# Shaping a minibinder for a Moritella viscosa Ig domain protein

The surface this binder covers runs from the strands carrying Asp50 to Leu54 and Ser86 to Lys92, past a loop with Lys71, to the C-terminal tail, Leu120 to His124. It belongs to a group 2 Ig domain protein from Moritella viscosa.

Target sequence: MRKIIILCSLIILGCNDDSSTKSVEAKDILSIKITHENIAGSPTAKIASDSSLLFNAIAYYKNNSKMDITKEVNWVTSDPAVATVSKTGLAKGITEGITTIMAKYGAIDSNGISLSVTGLPRFH

The binder is an 86-residue, three-helix miniprotein, starting as: SESAVRSFFRYLDEQLRTVERNTAGLPPDELEELLRAQRASSRNLFEHFVREQREEGASEEELRRVKLEFRRRVREAFARIRRAAQ

Modelled complex:
Amino acid sequence: MRKIIILCSLIILGCNDDSSTKSVEAKDILSIKITHENIAGSPTAKIASDSSLLFNAIAYYKNNSKMDITKEVNWVTSDPAVATVSKTGLAKGITEGITTIMAKYGAIDSNGISLSVTGLPRFH
Amino acid sequence: SESAVRSFFRYLDEQLRTVERNTAGLPPDELEELLRAQRASSRNLFEHFVREQREEGASEEELRRVKLEFRRRVREAFARIRRAAQ
């Protein structure tokens, strides 16, 4: 907890883009789509244990605009023993298996992406 | 082999770039926690790669050079990540 006056002005400067986006986004969002770098547009992804894959979340608004809200959504994995996902959308493979990654913001859920985790990679 | 080493470092660099894109704007304590986890993951991946190369007959001199390069790449990536988060 912290308060205050002059510090709030510094915090306001540090909260500029994200705070502004947050205060407006929830009311006007039509949908959220998550994507990943593994295969563009694919509803599935695959990574090895101990490897990472970045997910992004894009909000689509009633006025046809869109905004990257990757760091504003709540990231969810259906099985954290298979893979975790951080507050910033970074998934990390843990144990072989399949999990579903989704983003949630207010009452809106994104699409789900099936993430398959394999064993450690091999290099040739 | 030289091909396997190139493949490993390409993979490592992709993982580090993914982390770099994801860490901008993080508070310092969250950044360091994430980097600590990434260091552990990168080390585990590297040790696995070394075991495979040793089984395939790589010399200890070759593996030593690869280890130095591994450490250099991780150090440099983390430095870039820390600068970008400031």

Nothing here is measured: every structure and outcome is a computed prediction. Each variant is compared with the parent sequence, the best design so far. Swaps are always in the binder.

## Around target Leu54 and Thr88

Do Asn22Gln and Glu30Gln leave binding unchanged? Asn22, in helix 1, rests against target Leu54 and Leu90 and hydrogen-bonds to Thr88. Glu30, in helix 2, pairs with target Lys87.

Result: No, predicted binding goes up, and both swaps enter the parent sequence. The binder shifts: Gln22 hydrogen-bonds to the target's Leu54 backbone, Gln30 grazes Lys71, and binder Glu33 gains a bond to Thr88. The new seating may outweigh lost bonds to target Ser51 and Ser52.

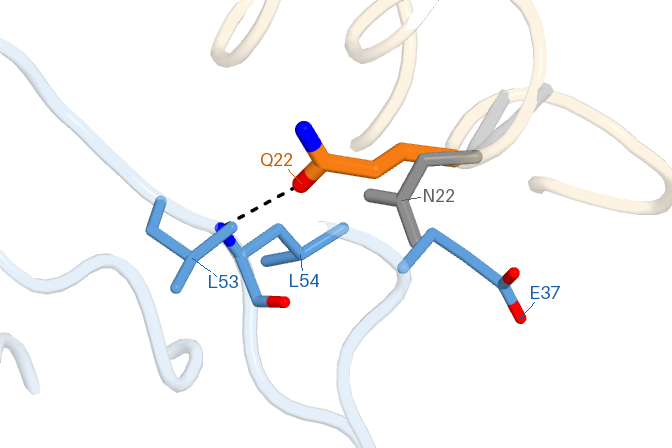
Asn22Gln near target Glu37, Leu53 and Leu54, with the old side chain gray, the new one orange and the target blue. Throughout, dashed lines are the polar contacts of just the one model drawn; the text counts only contacts that most of the models share.

What consequence do Gly25Thr and Gln30Glu have? Loop residue Gly25 has no steady contact, and Gln30 grazes target Lys71.

Result: Predicted binding becomes much weaker. The binder shifts again, Glu30 finds no partner, and Gln22 loses its backbone bond. Thr25 only brushes target Lys71, and may restrict a loop that needs glycine's flexibility.

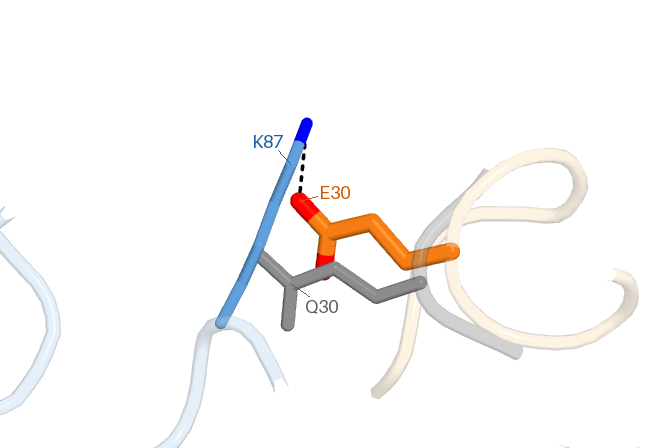
Gln30Glu with target Lys87.

Briefly: Thr18Ile, Gln30His and binding? Thr18, in helix 1, skims target Glu37 and Asn38, while Gln30 skims Lys71.

Result: Essentially no predicted effect, so the parent stays. Ile18 hardly touches the target. His30 meets target Leu54, Lys71 and Thr88, bonding to the last one's backbone, yet the added contact brings no gain.

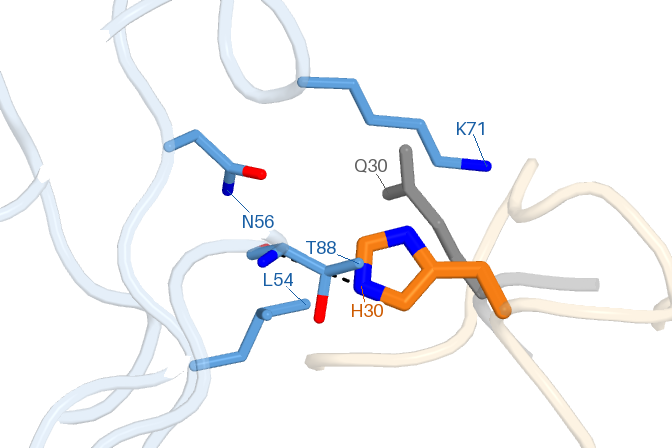
Gln30His among target Leu54, Asn56, Lys71 and Thr88.

## The tail and the polar strand residues

Do Ser7Gln, Ala40Glu and Glu52Gln leave binding unchanged? Ser7, in helix 1, touches target Phe123. In helix 2, Ala40 is free and Glu52 forms a salt bridge with target Arg122.

Result: No, predicted binding rises, and all three are kept. Gln7 and Gln52 hydrogen-bond to the target backbone at His124 and Phe123 respectively. Glu40 pairs with target Lys92, and binder Glu56 takes up Arg122. The glutamines plausibly pin the tail, though no swap is tested alone.

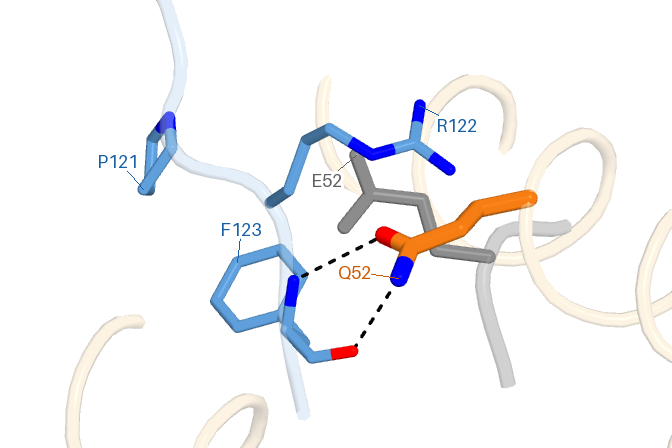
Glu52Gln beside target Pro121, Arg122 and Phe123.

What do Gln15Glu and Val50Ala do to binding? Gln15, in helix 1, brushes target Ser51. Val50, in helix 2, has no partner.

Result: Predicted binding is about the same, and neither is kept. Glu15 hydrogen-bonds to target Ser51, but binder Gln22 slips off Leu53, perhaps offsetting that.

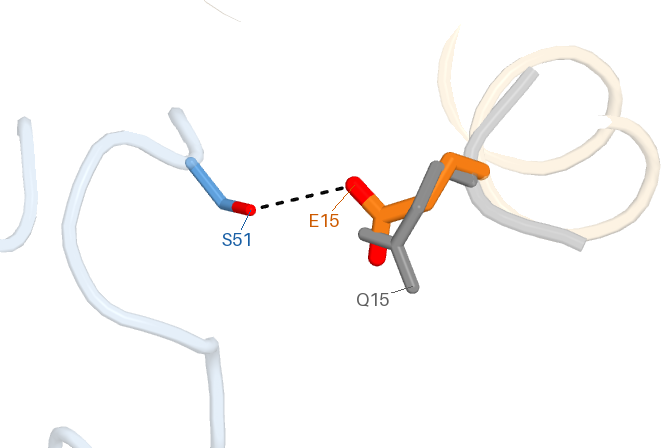
Gln15Glu with target Ser51.

Briefly: Glu33Asp, Asn44Tyr and binding? In helix 2, Glu33 hydrogen-bonds to target Ser86 and Thr88 and leans on Leu90, while Asn44 grazes Asp50.

Result: The pair impairs predicted binding. Asp33, one carbon shorter, loses both hydrogen bonds, probably for lack of reach. Tyr44 lies against target Asp50 and Leu120, but binder Ser41 loses its bond to the Asp50 backbone.

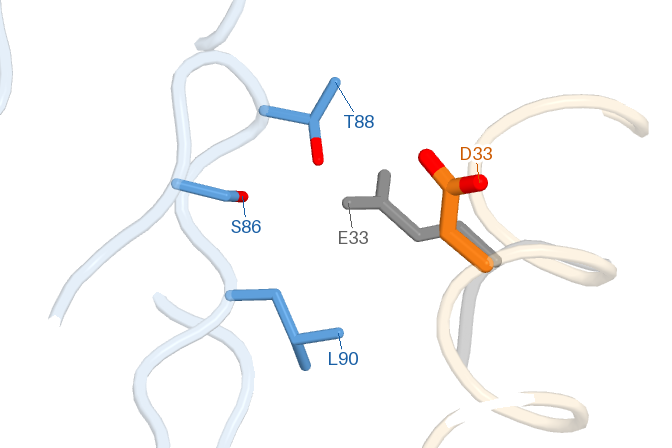
Glu33Asp near target Ser86, Thr88 and Leu90.

Do Ala4Thr, Gln22Lys, Glu40Gly and Glu56Lys leave binding unchanged? Ala4, in helix 1, touches target Phe123 and His124, and Gln22 holds the Leu54 backbone. Glu40 and Glu56 pair with target Lys92 and Arg122.

Result: No, predicted binding drops sharply. Lys22 trades its backbone bond for a salt bridge with target Glu37, and Thr4 and Lys56 bond to the tail's backbone. Both original salt bridges vanish, however, and glycine may also loosen helix 2.

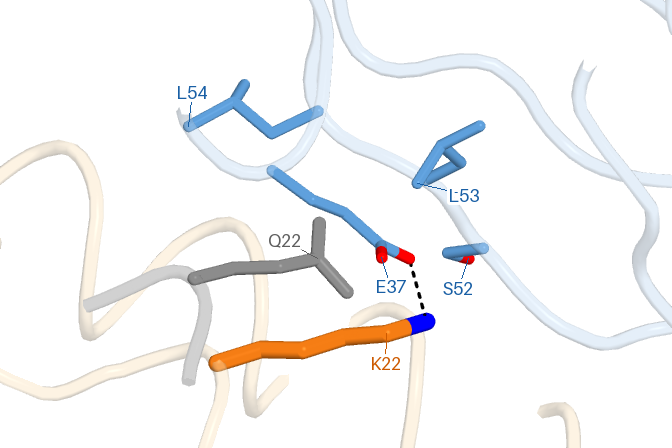
Gln22Lys near target Glu37, Ser52, Leu53 and Leu54.

What follows from Ser41Asn and Gln52Trp? Both sit in helix 2 and hydrogen-bond to target backbone, Ser41 at Asp50 and Gln52 at Phe123.

Result: Predicted binding becomes much weaker. Asn41 keeps its bond and adds one to target Ser52. Trp52 lies on target Arg122 and His124 without the backbone bond, and binder Glu56 loses Arg122. The bulky ring may disturb the tail.

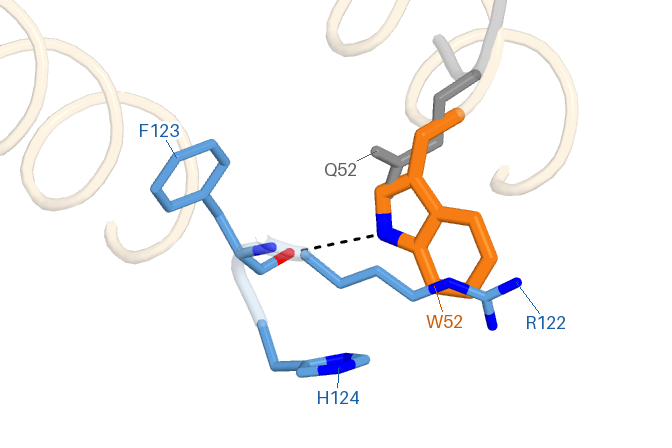
Gln52Trp beside target Arg122, Phe123 and His124.

## Both ends of the binding surface

Briefly: Ala4Asp, Glu33Arg, Leu34Val, Glu40Tyr and binding? Ala4 touches the target's tail, Glu33 bonds to Ser86 and Thr88, neighbouring Leu34 skims Leu90, and Glu40 pairs with Lys92.

Result: They severely impair predicted binding. The binder has no reliable placement, so new contacts cannot be read. Removing two well-paired glutamates is one plausible cause.

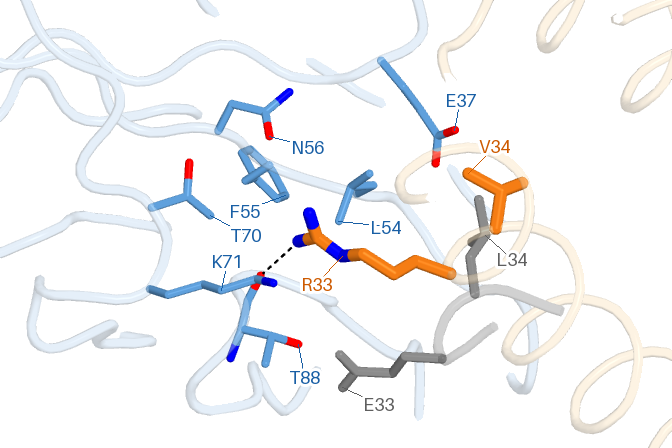
Glu33Arg and Leu34Val with target Glu37, Leu54, Phe55, Asn56, Thr70, Lys71 and Thr88.

Do Ala4Gly, Phe49Trp and Gln53Asn leave binding unchanged? Ala4 rests on target Phe123 and His124. From helix 2, Phe49 presses on Phe123 and Gln53 brushes it.

Result: No, predicted binding goes down. Trp49 still meets target Phe123, but Gly4 scarcely reaches the tail and Asn53 loses touch. The enclosure around that ring probably loosens.

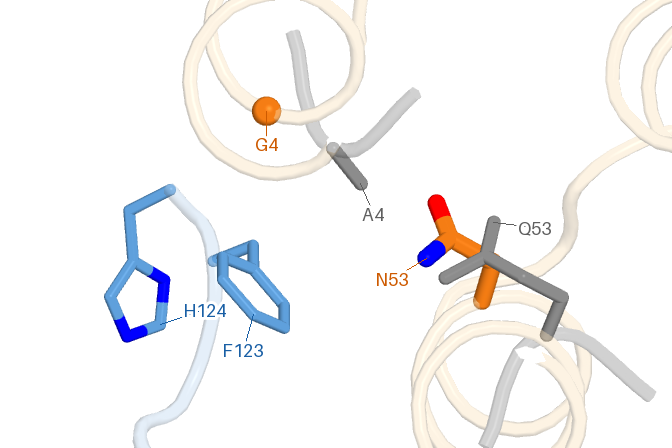
Ala4Gly and Gln53Asn near target Phe123 and His124.

## The rim and the helical scaffold

What consequence do Gln15Glu, Thr18Ser, Val50Ala and Leu68Pro have? Gln15 grazes target Ser51. The others, including Leu68 in helix 3, make no steady contact.

Result: Predicted binding becomes stronger, and all four join the parent sequence. The only new contact is Glu15's hydrogen bond to target Ser51. Gln15Glu and Val50Ala were neutral together, which points to Ser18, Pro68 or the combination. The contacts don't explain the gain.

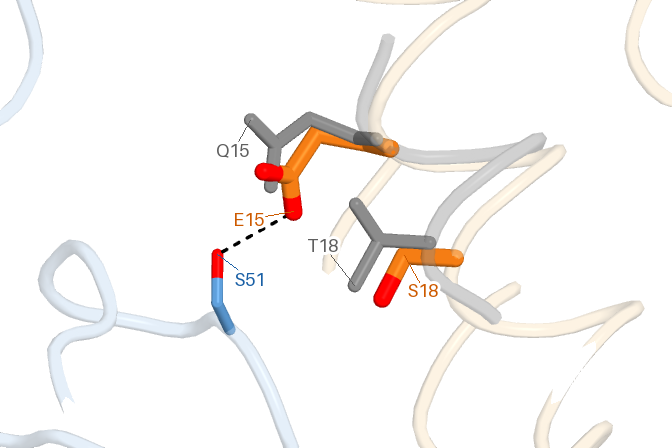
Gln15Glu and Thr18Ser with target Ser51.

Briefly: Thr23Ala, Ala24Val and binding? Thr23 ends helix 1 and Ala24 begins the loop, both without a steady partner.

Result: They improve predicted binding and are carried forward. Neither new residue engages the target, so any benefit is presumably indirect, perhaps through loop shape.

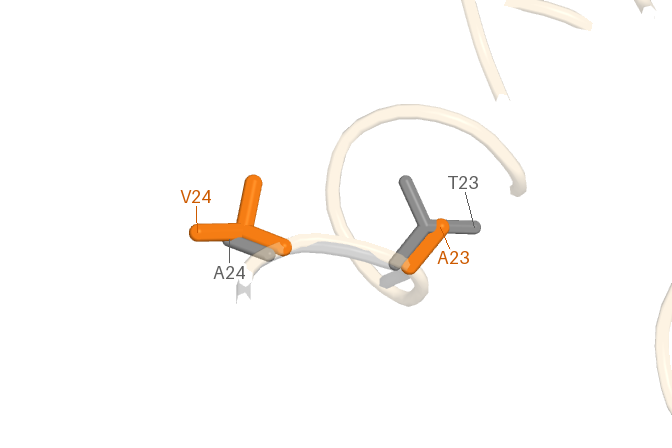
Thr23Ala and Ala24Val, with no target residue close enough to draw.

Do Val19Ser and Glu62Ala leave binding unchanged? Val19, in helix 1, and Glu62, in helix 3, lack steady target contacts.

Result: Yes, predicted binding is about the same, and the parent stays. The replacements also stand clear of the target.

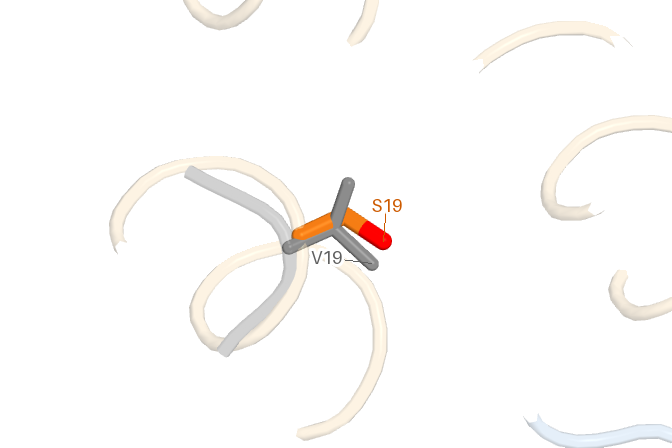
Val19Ser, with no target residue close enough to draw.

## The tail and the patch around target Lys71

What do Gln7Asn, Tyr11Lys, Asp29Val and Gln30His do to binding? In helix 1, Gln7 touches target Phe123 and holds His124, while Tyr11 covers Pro121 and Phe123. In helix 2, Asp29 pairs with target Lys71, and Gln30 now rests on Lys71 and Thr88.

Result: Predicted binding becomes far weaker. Asn7 keeps only the backbone bond, and Val29 loses the salt bridge, although His30 bonds to target Lys71. Lys11 retains its neighbours, but a charged chain probably suits those rings less well than tyrosine.

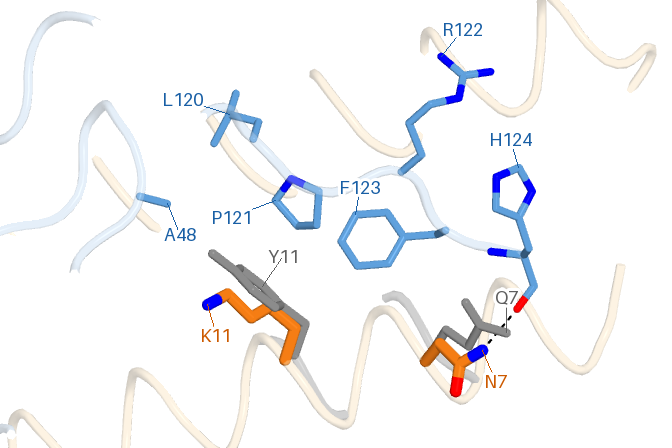
Tyr11Lys and Gln7Asn near target Ala48 and Leu120 to His124.

Briefly: Ser3Ala, Val19Ser, Glu62Ala and binding? Ser3, in helix 1, hydrogen-bonds to the target's His124 backbone. The other two have no partners.

Result: No appreciable predicted effect, and none is kept. Ala3 cannot make that bond. Since the other two swaps were already neutral together, it looks dispensable.

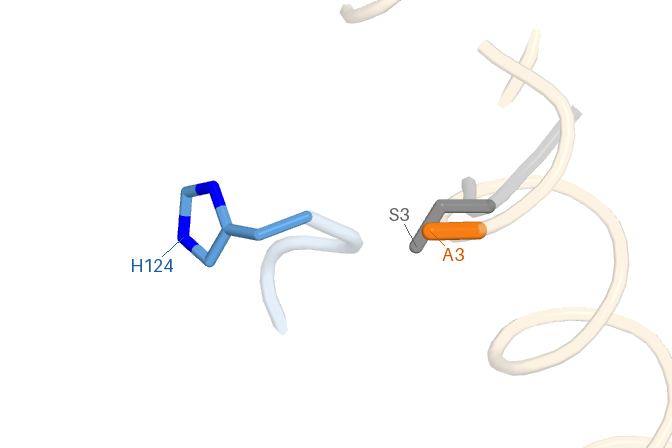
Ser3Ala with target His124.

Do Asp29Gln, His48Ile and Gln52Leu leave binding unchanged? Asp29 pairs with target Lys71. His48, in helix 2, touches target Leu120 and bonds to the Pro121 backbone, as Gln52 does to Phe123's.

Result: No, predicted binding falls steeply. Ile48 still touches target Leu120, but neither hydrophobic side chain can hydrogen-bond to the tail. Salt bridges from binder positions 29 and 56 also disappear, so the losses probably add up.

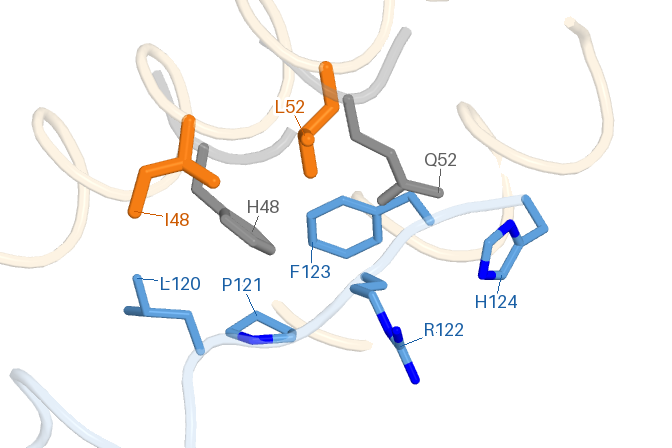
Gln52Leu and His48Ile along target Leu120 to His124.

What follows from Pro27Lys, Glu33Phe and Glu55Asp? Loop residue Pro27 is free, Glu33 bonds to target Ser86 and Thr88, and Glu55, in helix 2, pairs with Arg122.

Result: Predicted binding becomes much weaker. Phe33 sits against target His36 and Ile39 instead, while Lys27 and Asp55 have no partners. Salt bridges to target Lys71 and Lys92 go too. As with aspartate, position 33 loses its hydrogen bonds, which may help seat helix 2.

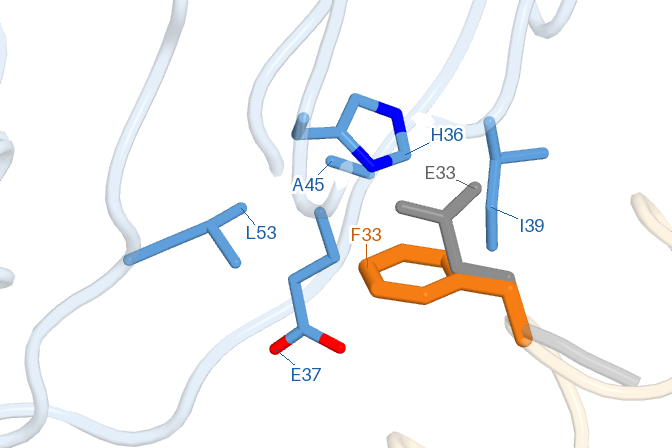
Glu33Phe near target His36, Glu37, Ile39, Ala45 and Leu53.

Briefly: Tyr11Trp, Gln22Trp, Asp29Tyr, Asn44Lys and binding? Tyr11 covers target Pro121 and Phe123, Gln22 holds the Leu54 backbone, Asp29 pairs with Lys71, and Asn44 now hydrogen-bonds to Asp50.

Result: They impair predicted binding. Trp11 keeps its contacts and Trp22 spreads over target Ser52 to Leu54, but the backbone bond and Lys71 salt bridge are gone. Lys44 pairs with target Asp50 while approaching Lys92, where repulsion may offset the benefit.

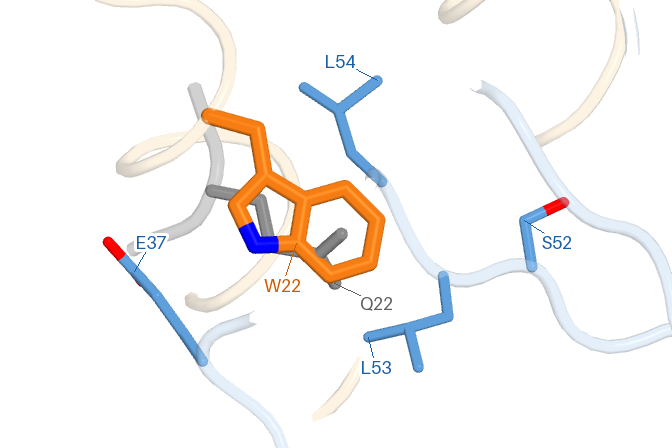
Gln22Trp near target Glu37, Ser52, Leu53 and Leu54.

## The whole interface

The best design overall is the parent sequence established by Thr23Ala and Ala24Val: SESAVRQFFRYLDEELRSVERQAVGLPPDQLEELLRAQRESSRNLFEHFARQQREEGASEEELRRVKPEFRRRVREAFARIRRAAQ

It also carries Ser7Gln, Gln15Glu, Thr18Ser, Asn22Gln, Glu30Gln, Ala40Glu, Val50Ala, Glu52Gln and Leu68Pro. It is predicted to bind far better than the starting design, with a confidently modelled interface.

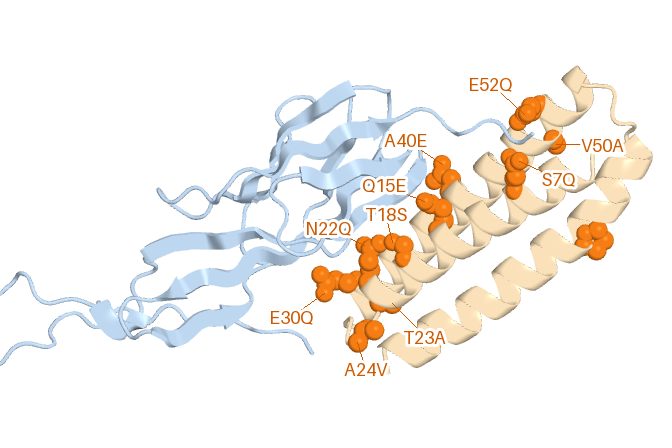
The final complex, with the target pale blue, the binder pale orange and side chains that differ from the start as orange spheres.

The predictions favor a nonpolar cradle for target Phe123, built from binder Ala4, Phe8, Tyr11, Leu45 and Phe49. Around it, they favor polar side chains that reach the tail's backbone: Gln7, His48 and Gln52. Along the strands, binder Gln22 holds the Leu54 backbone, Ser41 and Asn44 hold Asp50, and a full-length glutamate at 33 reaches Ser86 and Thr88.

They also favor acids facing the target's positive charges: Asp29 for Lys71, Glu40 for Lys92, and Glu55 and Glu56 for Arg122. Because swaps come in groups, individual credit remains uncertain. Still, the predictions argue against shortening or removing these acids, putting glycine in the contacting helices, or trading backbone hydrogen bonds for hydrophobic bulk.